Scientist: The target is a carrier domain-containing protein from Gammaproteobacteria: MTILMKVSEIIRDVLDEELDITMGTSASDAEDWDSLANIQIIDAIEKEFDINLSIKDIDVLNKAGNVGATIDLIRYRMTS

The starting nanobody, numbered sequentially along its chain, is: QVQLVESGGGLVQAGGSLRLSCAASGFTSPNYDVAWYRQAPGKEREWVAAINVESGKTKYADSVKGRFTISRDNAKNTVYLQMNSLKPEDTAVYYCYVNADDRYWGQGTQVTVSA

Predicted complex (target, then binder):
């Protein structure tokens, strides 16, 4: 399964929605993707990819605002 | 000046209960999230539960659903984590985390669950 497919499953499961997820998808595309959901999504990502995101990494994800940026950071931490 | 004070940790037998408190002050926004994270010796910090203090909406990690309850007392600016049916694997240092205009961590409170 691709990173996008795994991240998409995480987001759909946390939001309990059948949202179409693309690289350009952001929290603004779903009303239920609030700050609490984002905490849960980040936690699930860390567990799924066996990575540890720093407070600064989480800050970057919150500001970047889309799935593509999230995947880039996941790839970075998986190879670092 | 922002302050986070955790309390309520201790030693308890398996099956027992504890209530953790996180008193938070010094924020300019009334709308923020409070979360509990925990870290067992030799393990990475993991998320446990979260609440938005304005709406009261809650989220839980699967490992604690049905056993732990997060709640708030906005008059006291305090968030609680009621931990029931405790297991030895719940043993960890528990940290309060506040997500507001910035991010703040508490000092941690030790929870030890004996068999």
């Amino acid at each position: 399964m691709t990173i996008l497919m795994k991240v998409s499953e995480i987001i759909r499961d946390v939001l309990d929605e059948e949202l179409d997820i693309t690289m350009g998808t952001s929290a603004s595309d779903a009303e239920d993707w609030d700050s609490l959901a984002n905490i849960q999504i980040i936690d699930a990502i860390e567990k799924e990819f066996d990575i540890n995101l720093s407070i600064k990494d989480i800050d970057v994800l919150n500001k970047a605002g889309n799935v593509g940026a999230t995947i880039d950071l996941i790839r970075y931490r998986m190879t670092s | 000046q922002v302050q986070l004070v955790e309390s309520g940790g201790g030693l308890v037998q398996a099956g027992g209960s504890l209530r953790l408190s996180c008193a938070a002050s010094g924020f300019t926004s009334p709308n923020y999230d409070v979360a509990w994270y925990r870290q067992a010796p030799g393990k990475e910090r993991e998320w446990v539960a979260a609440i938005n203090v304005e709406s009261g909406k809650t989220k839980y990690a699967d490992s604690v659903k049905g056993r732990f309850t997060i709640s708030r007392d906005n008059a006291k600016n305090t968030v609680y984590l009621q931990m029931n049916s405790l297991k030895p694997e719940d043993t960890a240092v528990y940290y309060c985390y506040v997500n507001a205009d910035d991010r703040y961590w508490g000092q941690g409170t030790q929870v030890t669950v004996s068999a």

Colleague: All structures and binding effects here are computed, and none has been tested experimentally.

Scientist: Gain, loss or no change from aspartate 33 to alanine, isoleucine 51 to leucine and arginine 103 to lysine?

Colleague: A large predicted loss, with no reliable pose. Asp33 in CDR1 hydrogen-bonds to target Ser35, which alanine's side chain cannot do, while Arg103 in CDR3 pairs with target Asp59. No single change can be blamed.

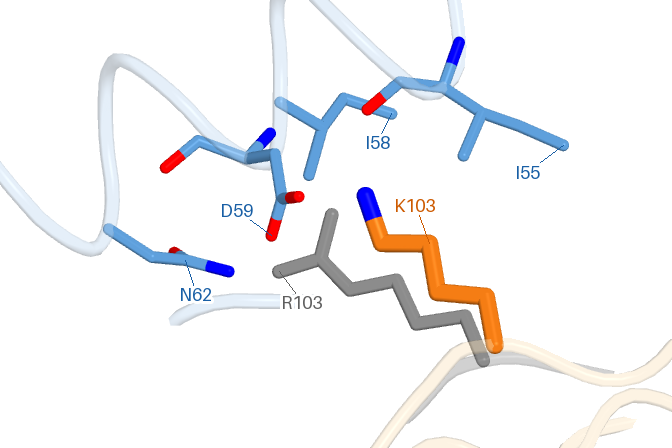
Arginine 103 to lysine, overlaid on the earlier pose near target Ile58 and Asp59, with the old side chain gray, the new orange and target residues blue. The close-ups each come from a single predicted structure, whose polar contacts are dashed; the description keeps to bonds found in a majority of the models.

Scientist: Would skipping alanine 50 to phenylalanine, isoleucine 51 to glutamine and asparagine 52 to proline mean missing a better binder?

Colleague: No, predicted binding falls sharply. These CDR2 residues lie by target Leu36, with the binder's Asn52 resting against it. Added bulk or a constrained backbone might disrupt that fit, but the pose is uncertain.

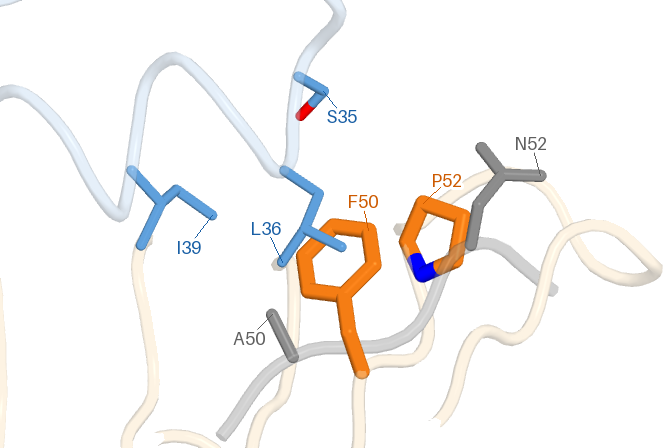
Alanine 50 to phenylalanine and asparagine 52 to proline, near target Leu36 and Ile39.

Scientist: Is lysine 57 to glycine harmful or helpful?

Colleague: Harmful, in the prediction, and no clear pose emerges. Glycine can replace neither this CDR2 lysine's salt bridge to target Asp34 nor its packing against Leu36.

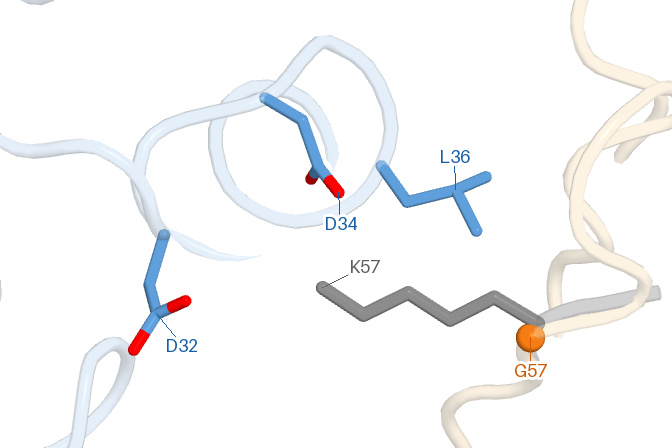
Lysine 57 to glycine, overlaid on the earlier pose near target Asp34 and Leu36.

Scientist: Say we engineer asparagine 99 to isoleucine. What happens to binding?

Colleague: A predicted gain, so this becomes the working design. In CDR3, Asn99 only grazes target Ser35, whereas isoleucine meets target Ile58, a plausible hydrophobic match. The pose also shifts, and binder Arg103 trades target Asp59 for Glu46 and the Leu53 backbone.

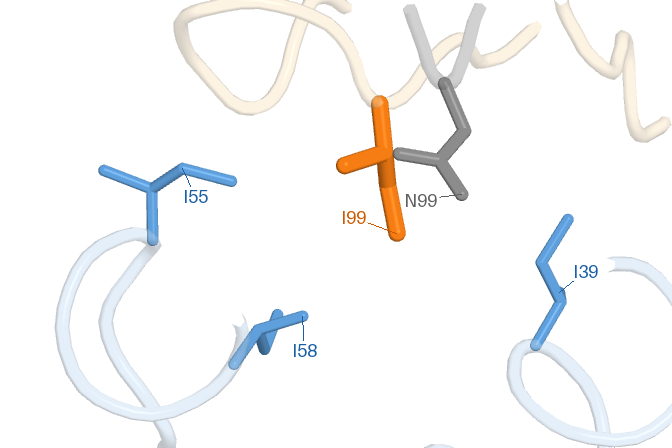
Asparagine 99 to isoleucine near target Ile39 and Ile58, with the old binder overlaid on the new pose.

Scientist: Would alanine 35 to leucine make the binder better?

Colleague: Probably not; it looks worse. This CDR1 alanine brushes target Ile39. Leucine could reach further, but without a dependable pose the decline is unexplained.

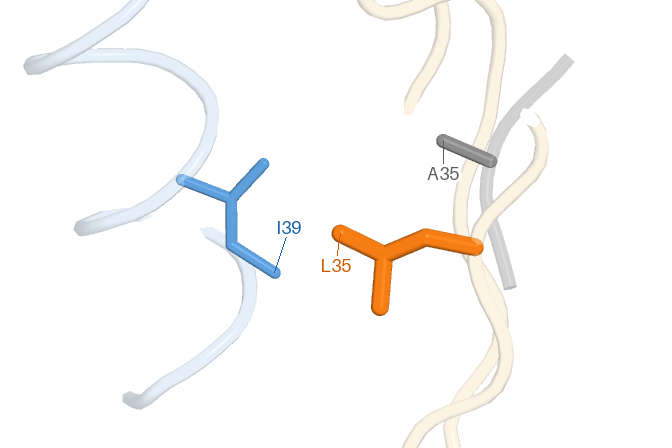
Alanine 35 to leucine beside target Ile39.

Scientist: With aspartate 33 to glutamate, alanine 100 to isoleucine and aspartate 101 to arginine, is binding tighter or weaker?

Colleague: Far weaker, as modelled, with no settled pose. Glutamate's extra length might spoil the hydrogen bond to target Ser35. The other changes add bulk and reverse a charge near target Ile55, so the cause is unclear.

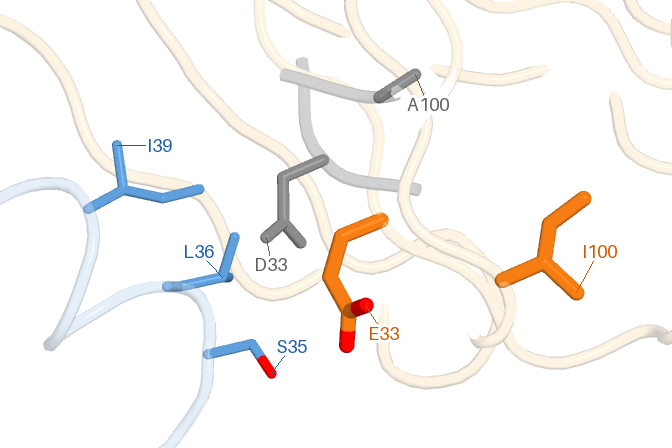
Aspartate 33 to glutamate and alanine 100 to isoleucine, with target Ser35, Leu36 and Ile39.

Scientist: Gain or loss from alanine 50 to glutamine, isoleucine 99 to leucine and arginine 103 to phenylalanine?

Colleague: A large computed loss, without a trustworthy pose. Phenylalanine cannot form a salt bridge with target Glu46, though crowding near target Leu36 or altered packing against Ile58 could also contribute.

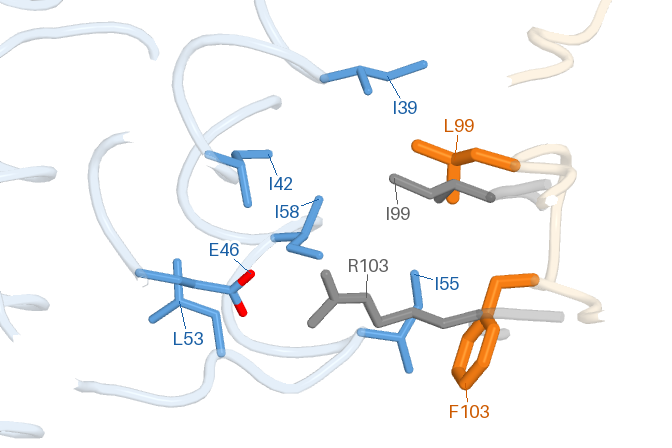
Arginine 103 to phenylalanine and isoleucine 99 to leucine, overlaid on the earlier pose near target Glu46 and Ile58.

Scientist: I'm tempted to drop alanine 50 to glycine. Would I miss a better binder?

Colleague: Yes, it is predicted to bind better, and it joins the working design. Both residues scarcely reach target Leu36, but binder Asp33 now packs against target Ser35. Removing the methyl group may let the loops settle.

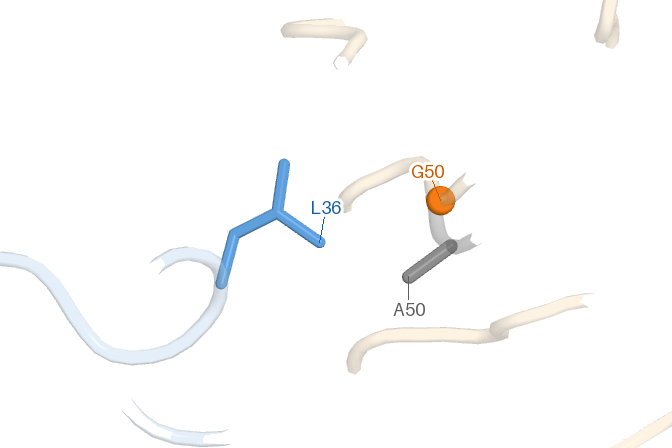
Alanine 50 to glycine beside target Leu36.

Scientist: With Gly50 in place, is alanine 35 to leucine harmful or helpful?

Colleague: Very harmful, by prediction. Leucine now presses against target Ile39, but binder Lys59 loses its hydrogen bonds to target Gln40 and the Val14 backbone. The local contact may come at the expense of the wider fit.

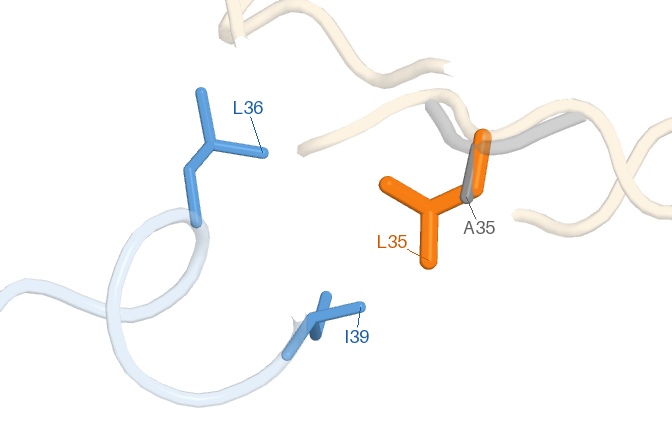
Alanine 35 to leucine near target Leu36 and Ile39, with the old binder overlaid on the new pose.

Scientist: Say we combine isoleucine 51 to asparagine, tyrosine 97 to arginine and arginine 103 to lysine. What then?

Colleague: A large predicted loss, and no convincing pose. Tyr97 in CDR3 lies against target Ile39, a hydrophobic spot where a charge may fit poorly, but this step doesn't separate the changes.

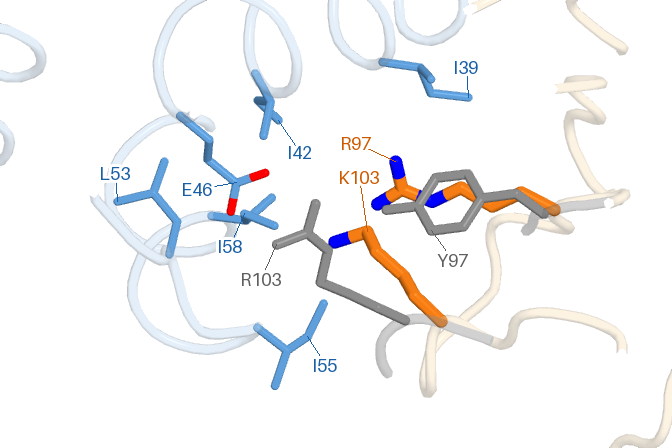
Arginine 103 to lysine and tyrosine 97 to arginine, overlaid on the earlier pose near target Ile39 and Glu46.

Scientist: Would arginine 103 to lysine alone make the binder better?

Colleague: Probably not; it looks about the same, so arginine stays. Lysine keeps the links to target Glu46 and the Leu53 backbone, and swaps packing on Ile58 for a hydrogen bond to target Asn52, perhaps an even trade.

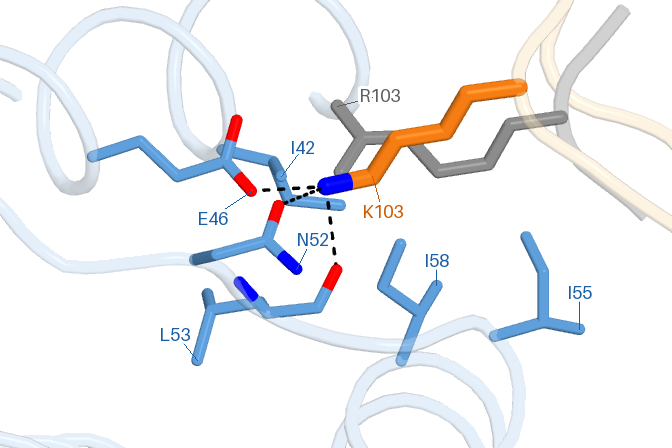
Arginine 103 to lysine among target Glu46, Asn52, Leu53 and Ile58.

Scientist: Does tyrosine 97 to arginine alone bind less or more avidly than the working design?

Colleague: Much less avidly, in the model. The contact with target Ile39 disappears, arginine merely skims target Ile55, and the pose shifts. The ring's packing seems important.

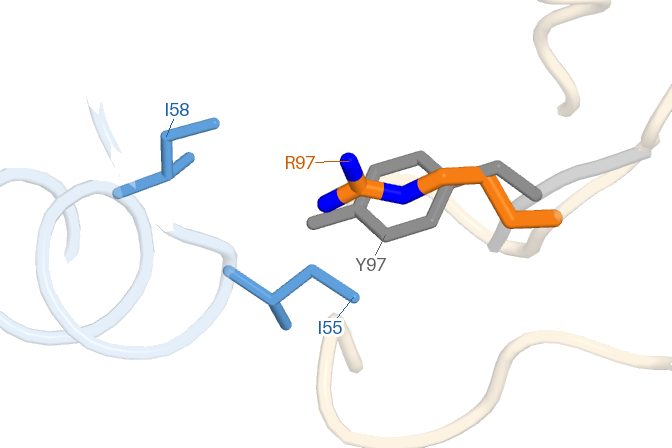
Tyrosine 97 to arginine near target Ile55 and Ile58, with the old binder overlaid on the new pose.

Scientist: Gain, loss or no change from tyrosine 97 to valine?

Colleague: A large predicted loss, despite new salt bridges from binder Arg45. Valine is hydrophobic but apparently too short to reach target Ile39, and it makes no lasting target contact.

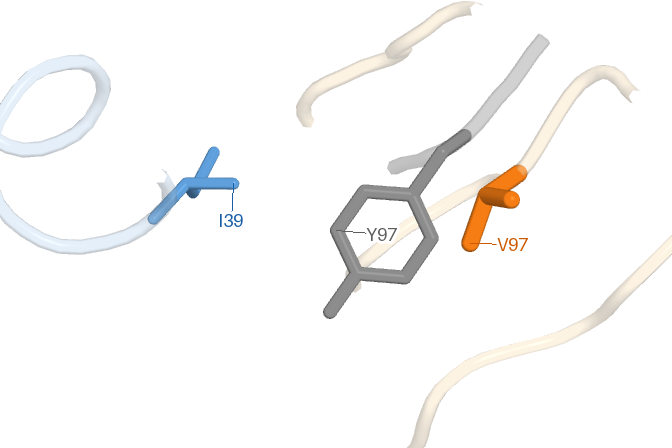
Tyrosine 97 to valine beside target Ile39.

Scientist: Would dropping the combination of alanine 35 to leucine, isoleucine 51 to asparagine and arginine 103 to lysine mean missing a better binder?

Colleague: Yes, predicted binding improves, and all three enter the working design. Leu35 packs against target Leu36 as well as Ile39, Lys103 again reaches target Asn52, and Asn51, like isoleucine, hardly touches the target. Framework Tyr37 and Arg45 gain polar links to target Asp43, while binder Lys57 loses its salt bridge. Leucine alone looks harmful and lysine alone neutral, so the changes may depend on one another; Asn51 is untested alone.

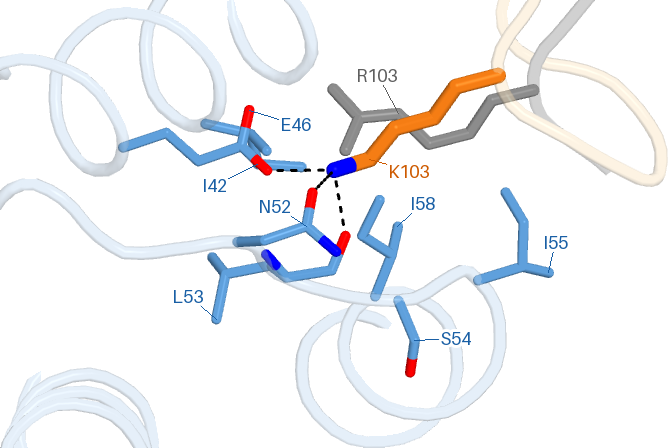
Arginine 103 to lysine near target Glu46, Asn52 and Leu53.

Scientist: Is reverting lysine 103 to arginine now harmful or helpful?

Colleague: Very harmful, as computed. Arginine regains target Ile58 but loses the hydrogen bond to target Asn52. That exchange looks neutral without Leu35 and Asn51, so the preference seems to depend on context, and these contacts don't explain its size.

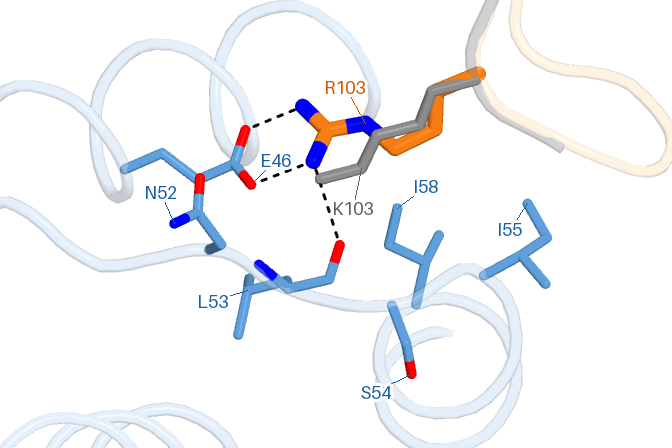
Lysine 103 to arginine among target Glu46, Asn52, Leu53 and Ile58.

Scientist: Say we put tyrosine 97 to arginine into this design. Gain or loss?

Colleague: A large predicted loss, with no credible pose. Losing the ring against target Ile39 is again the likely reason.

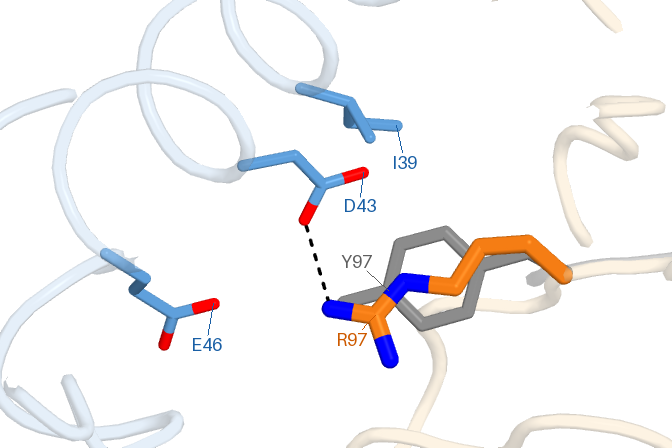
Tyrosine 97 to arginine near target Ile39, Asp43 and Glu46.

Scientist: Which design comes out best, and what does this target want?

Colleague: The one carrying Leu35, Gly50, Asn51, Ile99 and Lys103. Its predicted binding is far better than the start's, with moderate confidence in the interface: QVQLVESGGGLVQAGGSLRLSCAASGFTSPNYDVLWYRQAPGKEREWVAGNNVESGKTKYADSVKGRFTISRDNAKNTVYLQMNSLKPEDTAVYYCYVIADDKYWGQGTQVTVSA

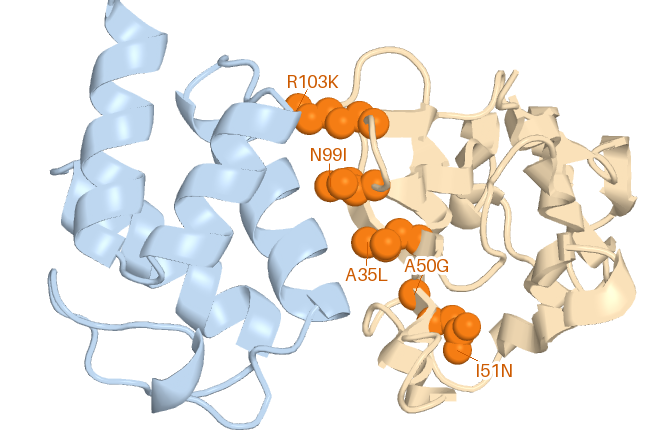
The final complex, with the target pale blue, the binder pale orange and the changed side chains as orange spheres.

Colleague: The predictions favor hydrophobic cover for the target's helical Leu36 and Ile39. Binder Leu35 meets both, while Tyr97 and Ile99, in the final pose, lie against Ile39. Around that patch they favor polar partners: binder Asp33 for target Ser35, Lys59 for Gln40, Tyr37 and Arg45 for Asp43, and Lys103 for Glu46, Asn52 and the Leu53 backbone.

Binder position 50 does best as glycine. The predictions argue against arginine or valine at 97, glycine at 57 in the starting design, and leucine at 35 without its companion changes. Once Leu35 and Asn51 are present, they favor lysine over arginine at 103, although both carry the same charge.